# Maturing a Nanobody Against an Arm DNA-Binding Domain

## The target surface

The target is an Arm DNA-binding domain-containing protein from Pseudomonadota; the sequence used may be only one domain of it. Domains of this type are best known from phage-type integrases, where they help grip DNA.

Target sequence: MALTARQVETARPKEKDYKLSDERGLYLLVKTTGARYWRLKYRIAGKEKKLALGVYPDVSLAEARIKRVKR

The nanobody's site lay mostly on strands, with nearby loops adding Thr32, Thr33 and Asp58. It mixed two kinds of surface. One was largely nonpolar, with Tyr37, Trp38, Leu51, Ala52, Leu53, Gly54 and Val55. The other was basic, with Lys31, Arg36, Arg39 and Lys50. No laboratory measurements were used: the structures and the binding effects described here are all computational predictions.

## The starting grip

The binder was a nanobody, numbered sequentially along its chain.

Starting binder sequence: QVQLVESGGGLVQAGGSLRLSCAASGSTSGINAMGWYRQAPGKQRELVAVILNFRRTNYADSVEGRSTISSDNAKNTVYLQLSSLKPEDTAVYYCNAESEPSVEDDDIKNYWGQGTQVTVSS

The predicted pose of the binder on its target:
């Protein structure tokens, strides 16, 4: 299910890093510090790779989705 | 690479104050978060305070109201002001910096200082 802007804004740090998944490989990595990183998971030659798309809130959910398309 | 240098630790009496400093040098342009952890003897390292994007701060419950993290963005330096210190605050305090990866390097990197001792006597 796709993320909402509110889910992203209200994501709280936990004891361990965790991910909030959007669609088509985009996710928000939430660090124990509260830092929130946009990452794009994709596959190349059978290997899973991760691309950094920026840091929330400097990069919004809408901007992260745009960056996902441009990959 | 990023190098972190802590300073400001020492011996202080209960109720006293200290200001810790951490200066980052090297490839600092990607640093997104800086903060302080501490480790008392026999305990796990725990977060004390962090400043994100040089703007937003988060504090551990144990030090909230008794600590202030701040930054000087131009110098890639963060400060931790500790006040109303208790013997329970005795620990080695470590500076941490977290770097957002670039397009060429897809890993988030964490850098640690060597630590500065804070000792609070009763």
């Amino acid at each position: 299910m796709a993320l909402t802007a509110r889910q992203v804004e209200t994501a709280r740090p936990k004891e361990k890093d965790y991910k909030l998944s959007d669609e088509r490989g985009l996710y928000l990595l939430v660090k124990t510090t509260g830092a929130r990183y946009w990452r794009l998971k994709y596959r190349i030659a059978g290997k899973e790779k991760k691309l950094a798309l920026g840091v929330y809130p400097d990069v919004s959910l809408a901007e992260a989705r745009i960056k996902r398309v441009k990959r | 690479q990023v190098q972190l240098v802590e300073s400001g630790g020492g011996l202080v009496q209960a109720g006293g104050s200290l200001r810790l400093s951490c200066a980052a040098s090297g490839s600092t342009s990607g640093i997104n978060a800086m903060g302080w952890y501490r480790q008392a003897p026999g305990k796990q390292r725990e977060l004390v305070a962090v400043i994100l994007n040089f703007r937003r701060t988060n504090y551990a419950d144990s030090v909230e109201g008794r600590s202030t993290i701040s930054s000087d963005n131009a110098k890639n330096t963060v400060y931790l002001q500790l006040s109303s210190l208790k013997p329970e605050d005795t620990a080695v305090y470590y500076c941490n910096a977290e770097s957002e990866p670039s397009v060429e390097d897809d890993d988030i990197k964490n850098y640690w200082g060597q630590g500065t001792q804070v000792t609070v006597s009763s």

In CDR1, binder Asn32 hydrogen-bonded to target Tyr37 and packed on Tyr37 and Val55. In CDR2, Val50 and Leu52 packed around Thr33, with Leu52 also covering Gly34 and Ala35. Asn58 hydrogen-bonded to the backbone of Thr33, while Arg56 sat close to the like-charged Arg36. CDR3 did the most. Its Glu98 formed a salt bridge with Lys31 and a hydrogen bond to Tyr37, and Glu100, Pro101 and Ile108 packed on the nonpolar surface.

## The middle of CDR3 and position 52 of CDR2

The first round made two swaps in CDR3, p.Glu100Phe and p.Glu104Pro. With both in place, the binder was predicted to outbind the starting design, and it became the working design. Glu100 had packed on target Tyr37, Gly54 and Val55 and hydrogen-bonded to the backbone of Gly54. Phe100 gave up that bond but added packing on Ala52. Pro104 packed on Leu51, where Glu104 had made no steady contact. Nonpolar side chains probably suited this surface better than acidic ones, though the round could not divide the credit.

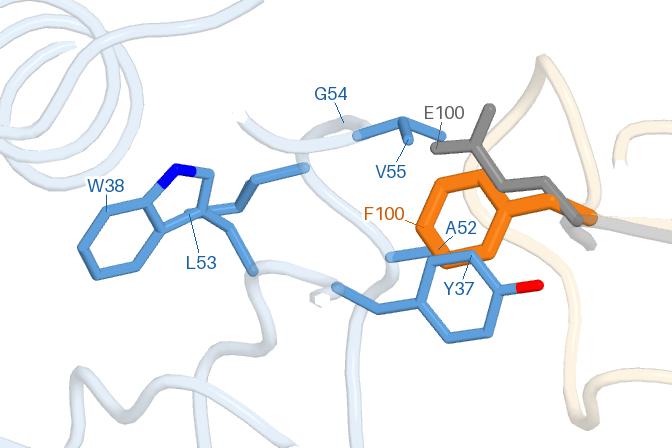
Close-up of p.Glu100Phe, with the old side chain in gray, the new one in orange and target residues Tyr37, Trp38, Ala52, Leu53, Gly54 and Val55 in blue. Each close-up shows one of several predicted models, with close polar atoms joined by dashes; some don't hold up in repeat predictions, and the text doesn't count them.

The next round paired p.Leu52Pro in CDR2 with p.Phe100Tyr in CDR3. The binder was predicted to underperform the working design by a wide margin, so neither swap was kept. Leu52 had packed on target Thr33, Gly34 and Ala35, and Phe100 on Tyr37, Ala52, Gly54 and Val55. The model did not place either replacement reliably, so the contacts cannot explain the drop or show which swap caused it.

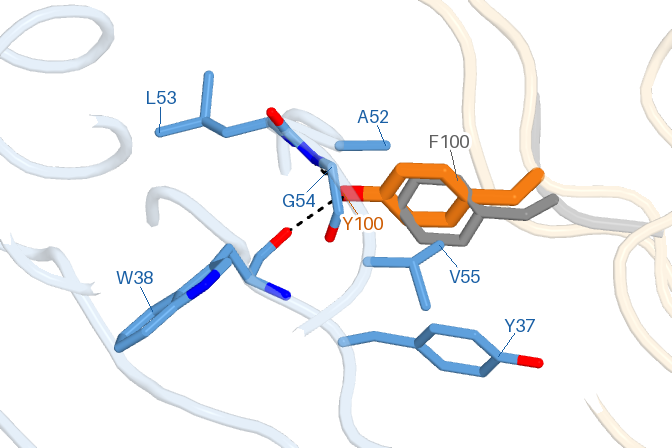
Close-up of p.Phe100Tyr near target residues Tyr37, Trp38, Ala52, Leu53, Gly54 and Val55.

Then came p.Leu52Ser alone. With serine introduced, the complex was predicted to be far weaker, and the working design stayed as it was. The position of Ser52 was again uncertain, so its contacts could not be read. Serine is smaller and more polar than leucine, and it may have been unable to replace leucine's packing on target Thr33, Gly34 and Ala35.

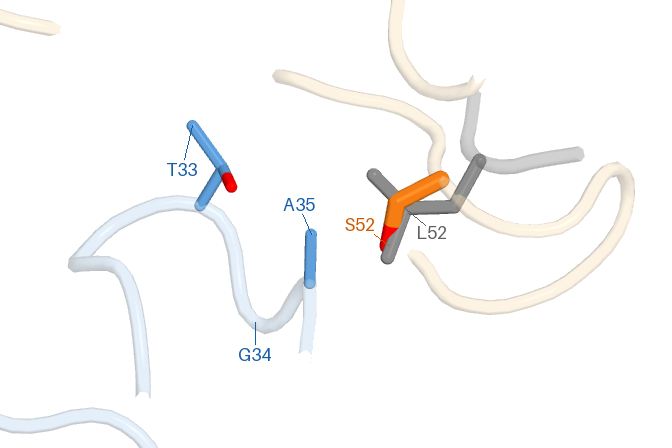
Close-up of p.Leu52Ser near target residues Thr33, Gly34 and Ala35.

Attention moved to the later part of CDR3 with p.Asp107Val. This swap left a binder predicted to be weaker than the working design, and it was dropped. Asp107 had made only a light touch on target Lys50, and Val107 made no steady contact at all. A likely factor is the loss of a negative charge beside a positively charged lysine.

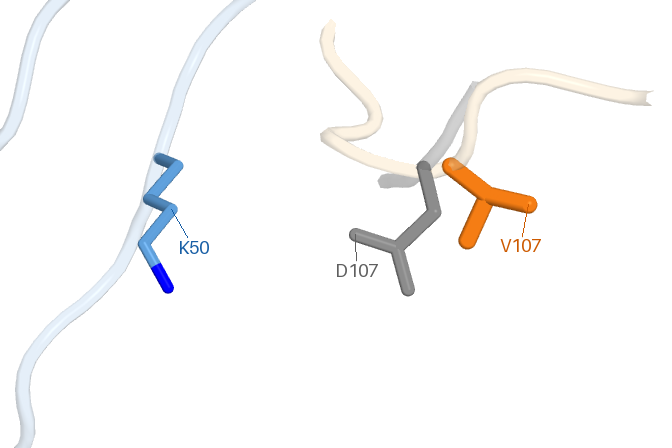
Close-up of p.Asp107Val near target residue Lys50.

The following round returned to CDR2 with p.Leu52Met. The predicted effect on the binder's hold was a looser one, and leucine was retained. Met52 still packed on target Thr33, Gly34 and Ala35, just as Leu52 had. The differences appeared in CDR3, where Pro104 lost its packing on Leu51 and Ile108 lost its packing on Arg39. Those losses may account for the result, since the contacts at position 52 itself do not.

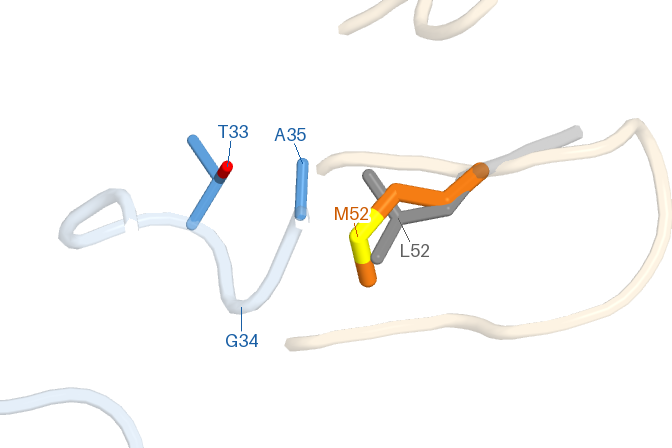
Close-up of p.Leu52Met near target residues Thr33, Gly34 and Ala35.

## CDR1, position 100 and the edge of CDR2

In CDR1, the swap was p.Asn32Lys. For this variant, predicted affinity stayed about level with the working design, and it was not carried forward. Asn32 had hydrogen-bonded to target Tyr37 and packed on Tyr37 and Val55; Lys32 kept only the packing on Val55. CDR3 shifted too. Asp106 gained a backbone-to-backbone hydrogen bond with Ala52, Asp107 packed on Lys50, and Ile108 packed on Ala52 instead of Arg39, while Pro104 lost Leu51. The gains may roughly have offset the losses.

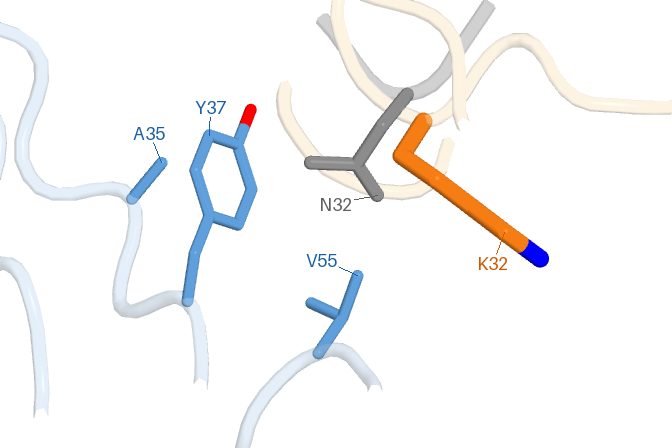
Close-up of p.Asn32Lys near target residues Ala35, Tyr37 and Val55.

Position 100 was then tested with a larger aromatic residue, p.Phe100Trp. With tryptophan in place, the binder was predicted to bind less well than the working design, and phenylalanine stayed. Phe100 had packed on target Tyr37, Ala52, Gly54 and Val55. Trp100 could not be placed with confidence, so its contacts offer no firm explanation. Its greater bulk may have been hard to fit among those residues.

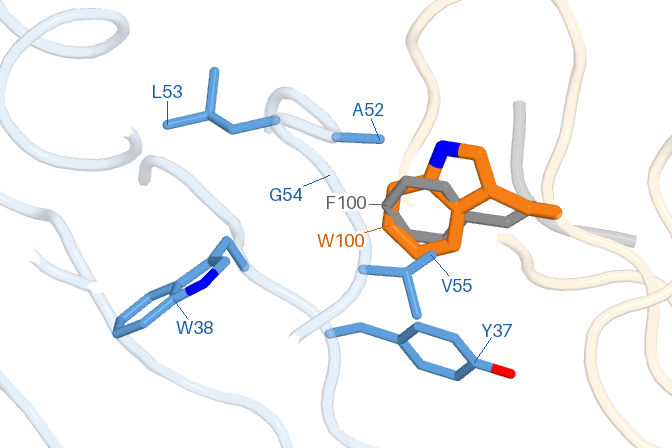
Close-up of p.Phe100Trp near target residues Tyr37, Trp38, Ala52, Leu53, Gly54 and Val55.

At the edge of CDR2, the next swap was p.Asn53Glu. The binder was predicted to perform much like the working design, which was left unchanged. Asn53 had grazed target Asp58; Glu53 instead made slight contact with Val55, Tyr56 and Pro57. One weak set of contacts had replaced another, which fits the small effect.

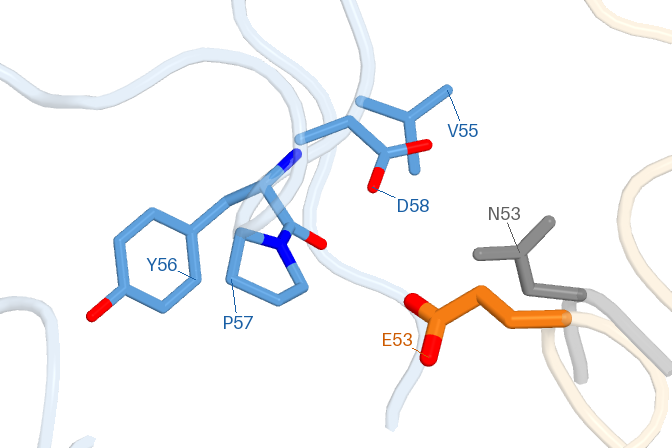
Close-up of p.Asn53Glu near target residues Val55, Tyr56, Pro57 and Asp58.

Two CDR2 swaps followed together, p.Leu52Met and p.Asn53Trp. When both were introduced, the complex was predicted to be weaker, and neither was adopted. Leu52's packing on target Thr33, Gly34 and Ala35 and Asn53's light touch on Asp58 could not be compared with the new contacts, because neither new side chain had a dependable position. Methionine alone had already been unfavorable at position 52, so tryptophan's share remains unknown.

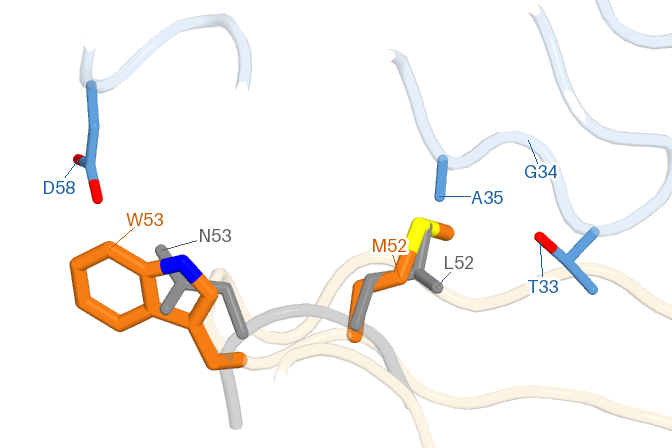
Close-up of p.Leu52Met and p.Asn53Trp near target residues Thr33, Gly34, Ala35 and Asp58.

## The second half of CDR3

Back in CDR3, the swap was p.Asp105Leu. It gave a binder predicted to be far stronger, and this became the working design. Asp105 had made only slight contact with target Lys50, whereas Leu105 packed on Leu51. Beside it, Pro104 gained a backbone-to-backbone hydrogen bond with Ala52, though Ile108 lost its packing on Arg39. The nonpolar match between the two leucines probably outweighed the loss of an acidic side chain near Lys50.

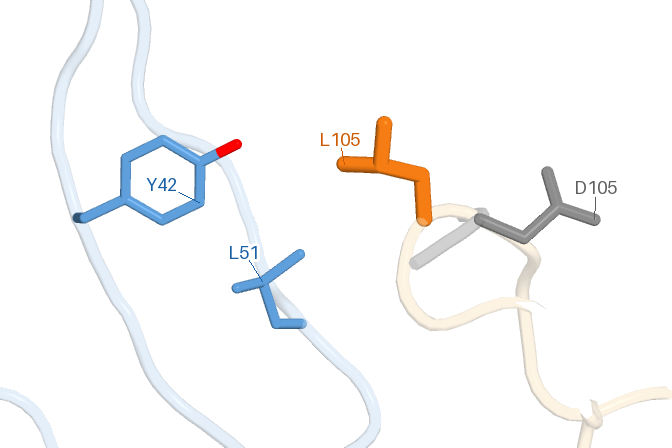
Close-up of p.Asp105Leu near target residues Tyr42 and Leu51.

Two positions earlier in the loop came p.Val103Asn. The predicted effect on the binder's hold was a tighter one, and the swap was carried forward into a new working design. Neither Val103 nor Asn103 made steady contact with the target, and no other contact change was seen. The contacts therefore leave this gain unexplained.

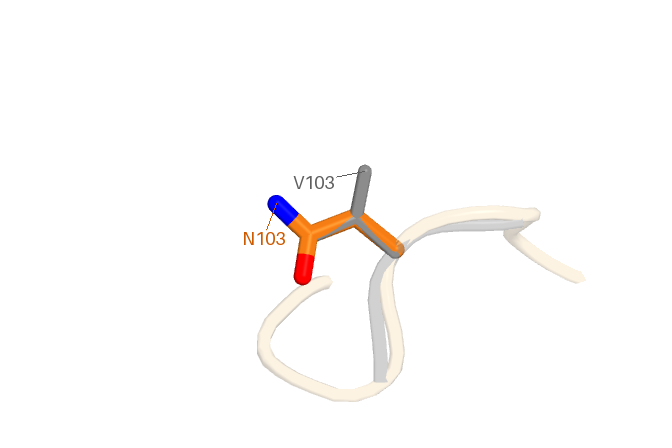
Close-up of p.Val103Asn, with no target residue close enough to be drawn.

## The rim of CDR2 and the charged positions

Position 53 was tried again with p.Asn53Tyr. For this variant, predicted affinity fell relative to the working design, and asparagine remained. Tyr53 lost even the slight contact that Asn53 had made with target Asp58. Elsewhere, binder Asp107 gained a salt bridge with Lys50, yet the prediction was still worse. The contact changes do not clearly explain why.

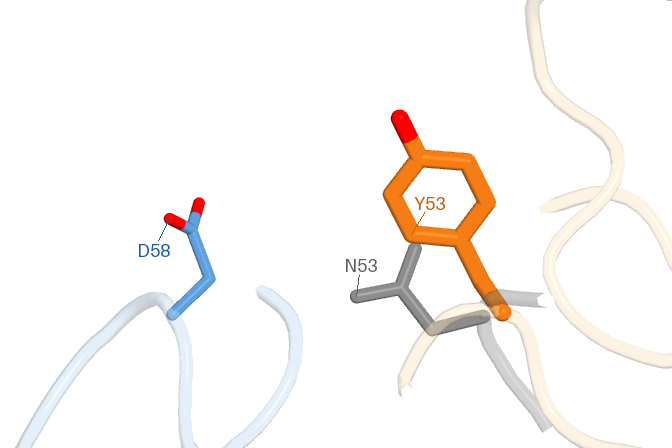
Close-up of p.Asn53Tyr near target residue Asp58.

The next round put the original acidic residue back at position 100, p.Phe100Glu, this time with the later CDR3 swaps present. With glutamate in place, the binder was predicted to fall far behind the working design, and phenylalanine was kept. In the working design, Phe100 packed on target Tyr37, Ala52, Leu53, Gly54 and Val55. Glu100 still reached Tyr37, Gly54 and Val55 but lost Ala52 and Leu53. A charged side chain is probably a poor match for this largely nonpolar patch.

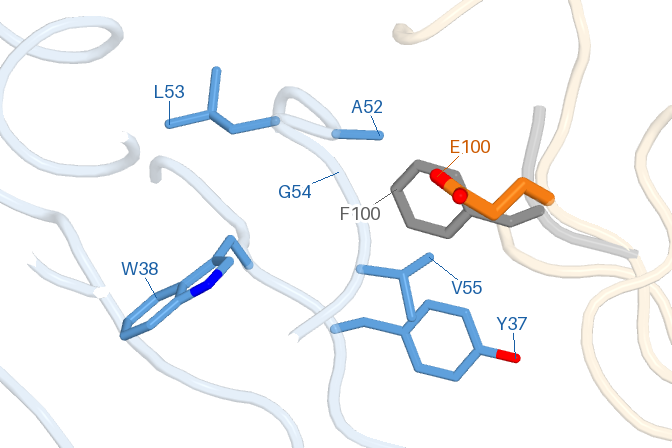
Close-up of p.Phe100Glu near target residues Tyr37, Trp38, Ala52, Leu53, Gly54 and Val55.

At the start of CDR3, p.Glu98Lys reversed a charge. The binder was predicted to do far worse than the working design, and glutamate stayed. Glu98 had formed a salt bridge with target Lys31, as well as hydrogen-bonding to and packing on Tyr37. The model gave no trustworthy position for Lys98. Even so, a positive side chain could not form that salt bridge with Lys31 and would be expected to repel it if close.

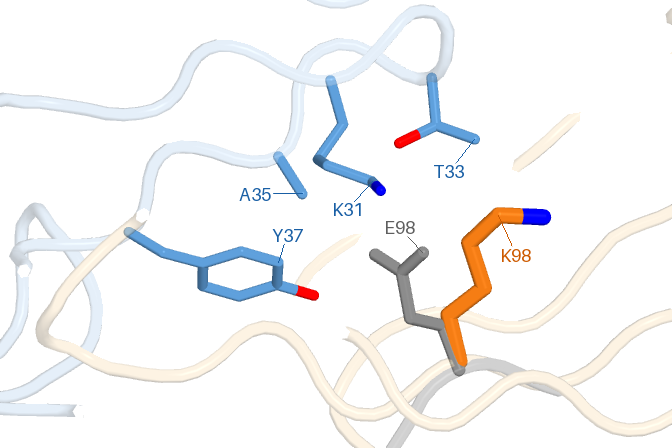
Close-up of p.Glu98Lys, laid onto the earlier design's pose, near target residues Lys31, Thr33, Ala35 and Tyr37.

Another pair followed: p.Asn53Asp in CDR2 and p.Asp106Thr in CDR3. With both introduced, the complex was predicted to be much weaker, and neither was retained. Asp53 sat close to target Asp58, placing two negative charges near each other, while Thr106 made the same faint contact with Ala52 as Asp106 had. Charge repulsion may have contributed, but the two swaps were not tested apart.

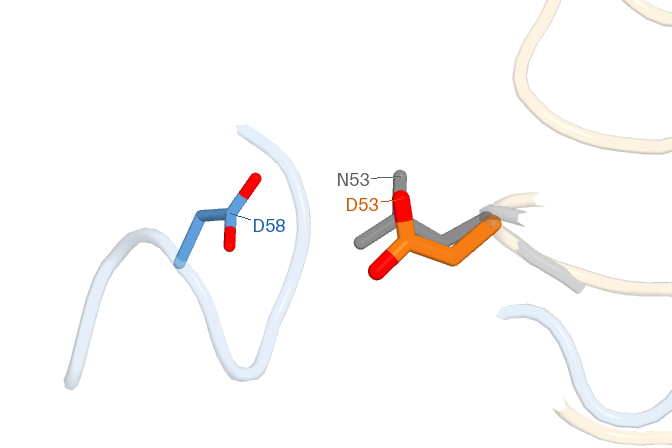
Close-up of p.Asn53Asp near target residue Asp58.

A conservative CDR2 swap came next, p.Arg56Lys. It was predicted to bind about as well as the working design, and arginine was left in place. Both Arg56 and Lys56 sat near target Arg36, so the like-charge pairing persisted. Asp107 gained a salt bridge with Lys50, without a clear predicted benefit. Keeping the same charge at position 56 may explain why so little changed.

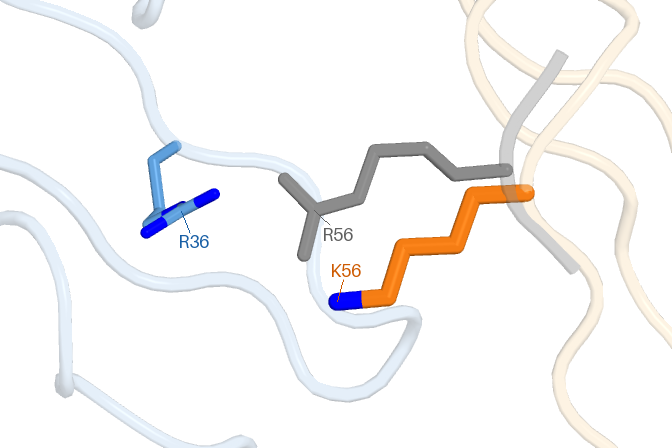
Close-up of p.Arg56Lys near target residue Arg36.

## The nonpolar center of CDR3

Position 100 next received a nonaromatic residue, p.Phe100Leu. The predicted effect was a much looser hold, and the swap was rejected. Leu100 kept its packing on target Tyr37, Gly54 and Val55 but lost Ala52 and Leu53. Pro104 gained packing on Ala52, while Pro101 lost it. Leucine is nonpolar but smaller than phenylalanine and has no aromatic ring, which may be why it covered less of the patch.

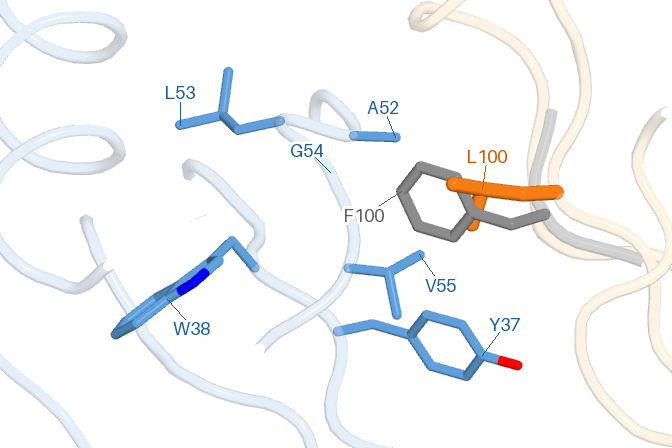
Close-up of p.Phe100Leu near target residues Tyr37, Trp38, Ala52, Leu53, Gly54 and Val55.

At position 104, the swap was p.Pro104Val. For this variant, predicted affinity dropped below that of the working design, and proline was kept. Val104 preserved the backbone-to-backbone hydrogen bond with target Ala52 but lost the packing on Leu51. Phe100 gained Trp38 and Arg39 but lost Leu53, Pro101 lost Ala52, and Asn103 gained a backbone-to-backbone hydrogen bond with Ala52. The lost nonpolar packing may have mattered more than the gains.

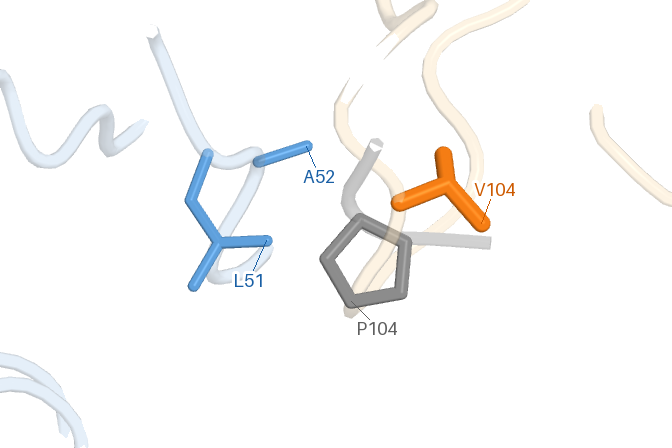
Close-up of p.Pro104Val near target residues Leu51 and Ala52.

## The finished complex

The best design overall was the working design established with p.Val103Asn. It carried four changes from the start: p.Glu100Phe, p.Val103Asn, p.Glu104Pro and p.Asp105Leu. It was predicted to bind far better than the starting design, although confidence in its modelled interface was only moderate.

Final binder sequence: QVQLVESGGGLVQAGGSLRLSCAASGSTSGINAMGWYRQAPGKQRELVAVILNFRRTNYADSVEGRSTISSDNAKNTVYLQLSSLKPEDTAVYYCNAESFPSNPLDDIKNYWGQGTQVTVSS

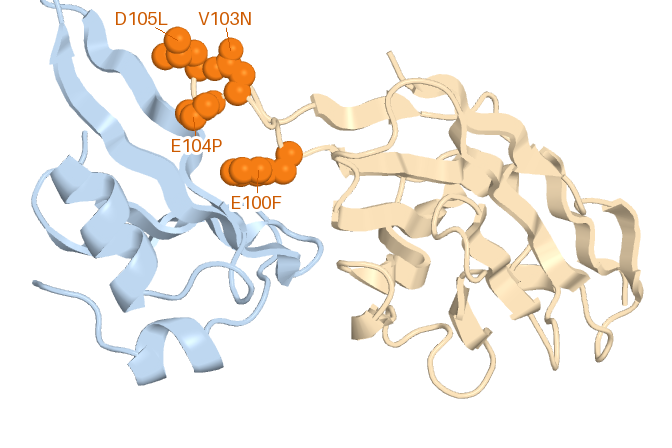
The whole final complex, with the target in pale blue, the binder in pale orange and the side chains that differ from the start shown as orange spheres.

## What this target wants from a binder

The predictions favor a nonpolar CDR3 center set against target Tyr37 and the stretch from Leu51 to Val55. Phenylalanine is the preferred side chain at position 100: glutamate, leucine and tryptophan each did worse alone, while tyrosine was tried only alongside a change at position 52. Leucine at 105 is strongly favored over aspartate. Proline at 104 is favored over valine, but its advantage over the original glutamate was never isolated. Asparagine at 103 is also favored over valine, for reasons the contacts do not show.

Around that center, the predictions favor keeping leucine at 52, where serine and methionine each did worse alone. They also favor an acidic residue at 98, facing Lys31, and aspartate rather than valine at 107, near Lys50. Positions 32 and 56 each tolerated lysine without a clear gain or loss.

Position 53 offered no predicted improvement. Glutamate was neutral and tyrosine worse, while aspartate and tryptophan were tested only in pairs. The main things to avoid are a positive charge at 98, a charged or smaller side chain at 100, and a small polar one at 52. A new salt bridge is no guarantee either: Asp107 gained one with Lys50 in two variants, and neither was predicted to surpass the working design.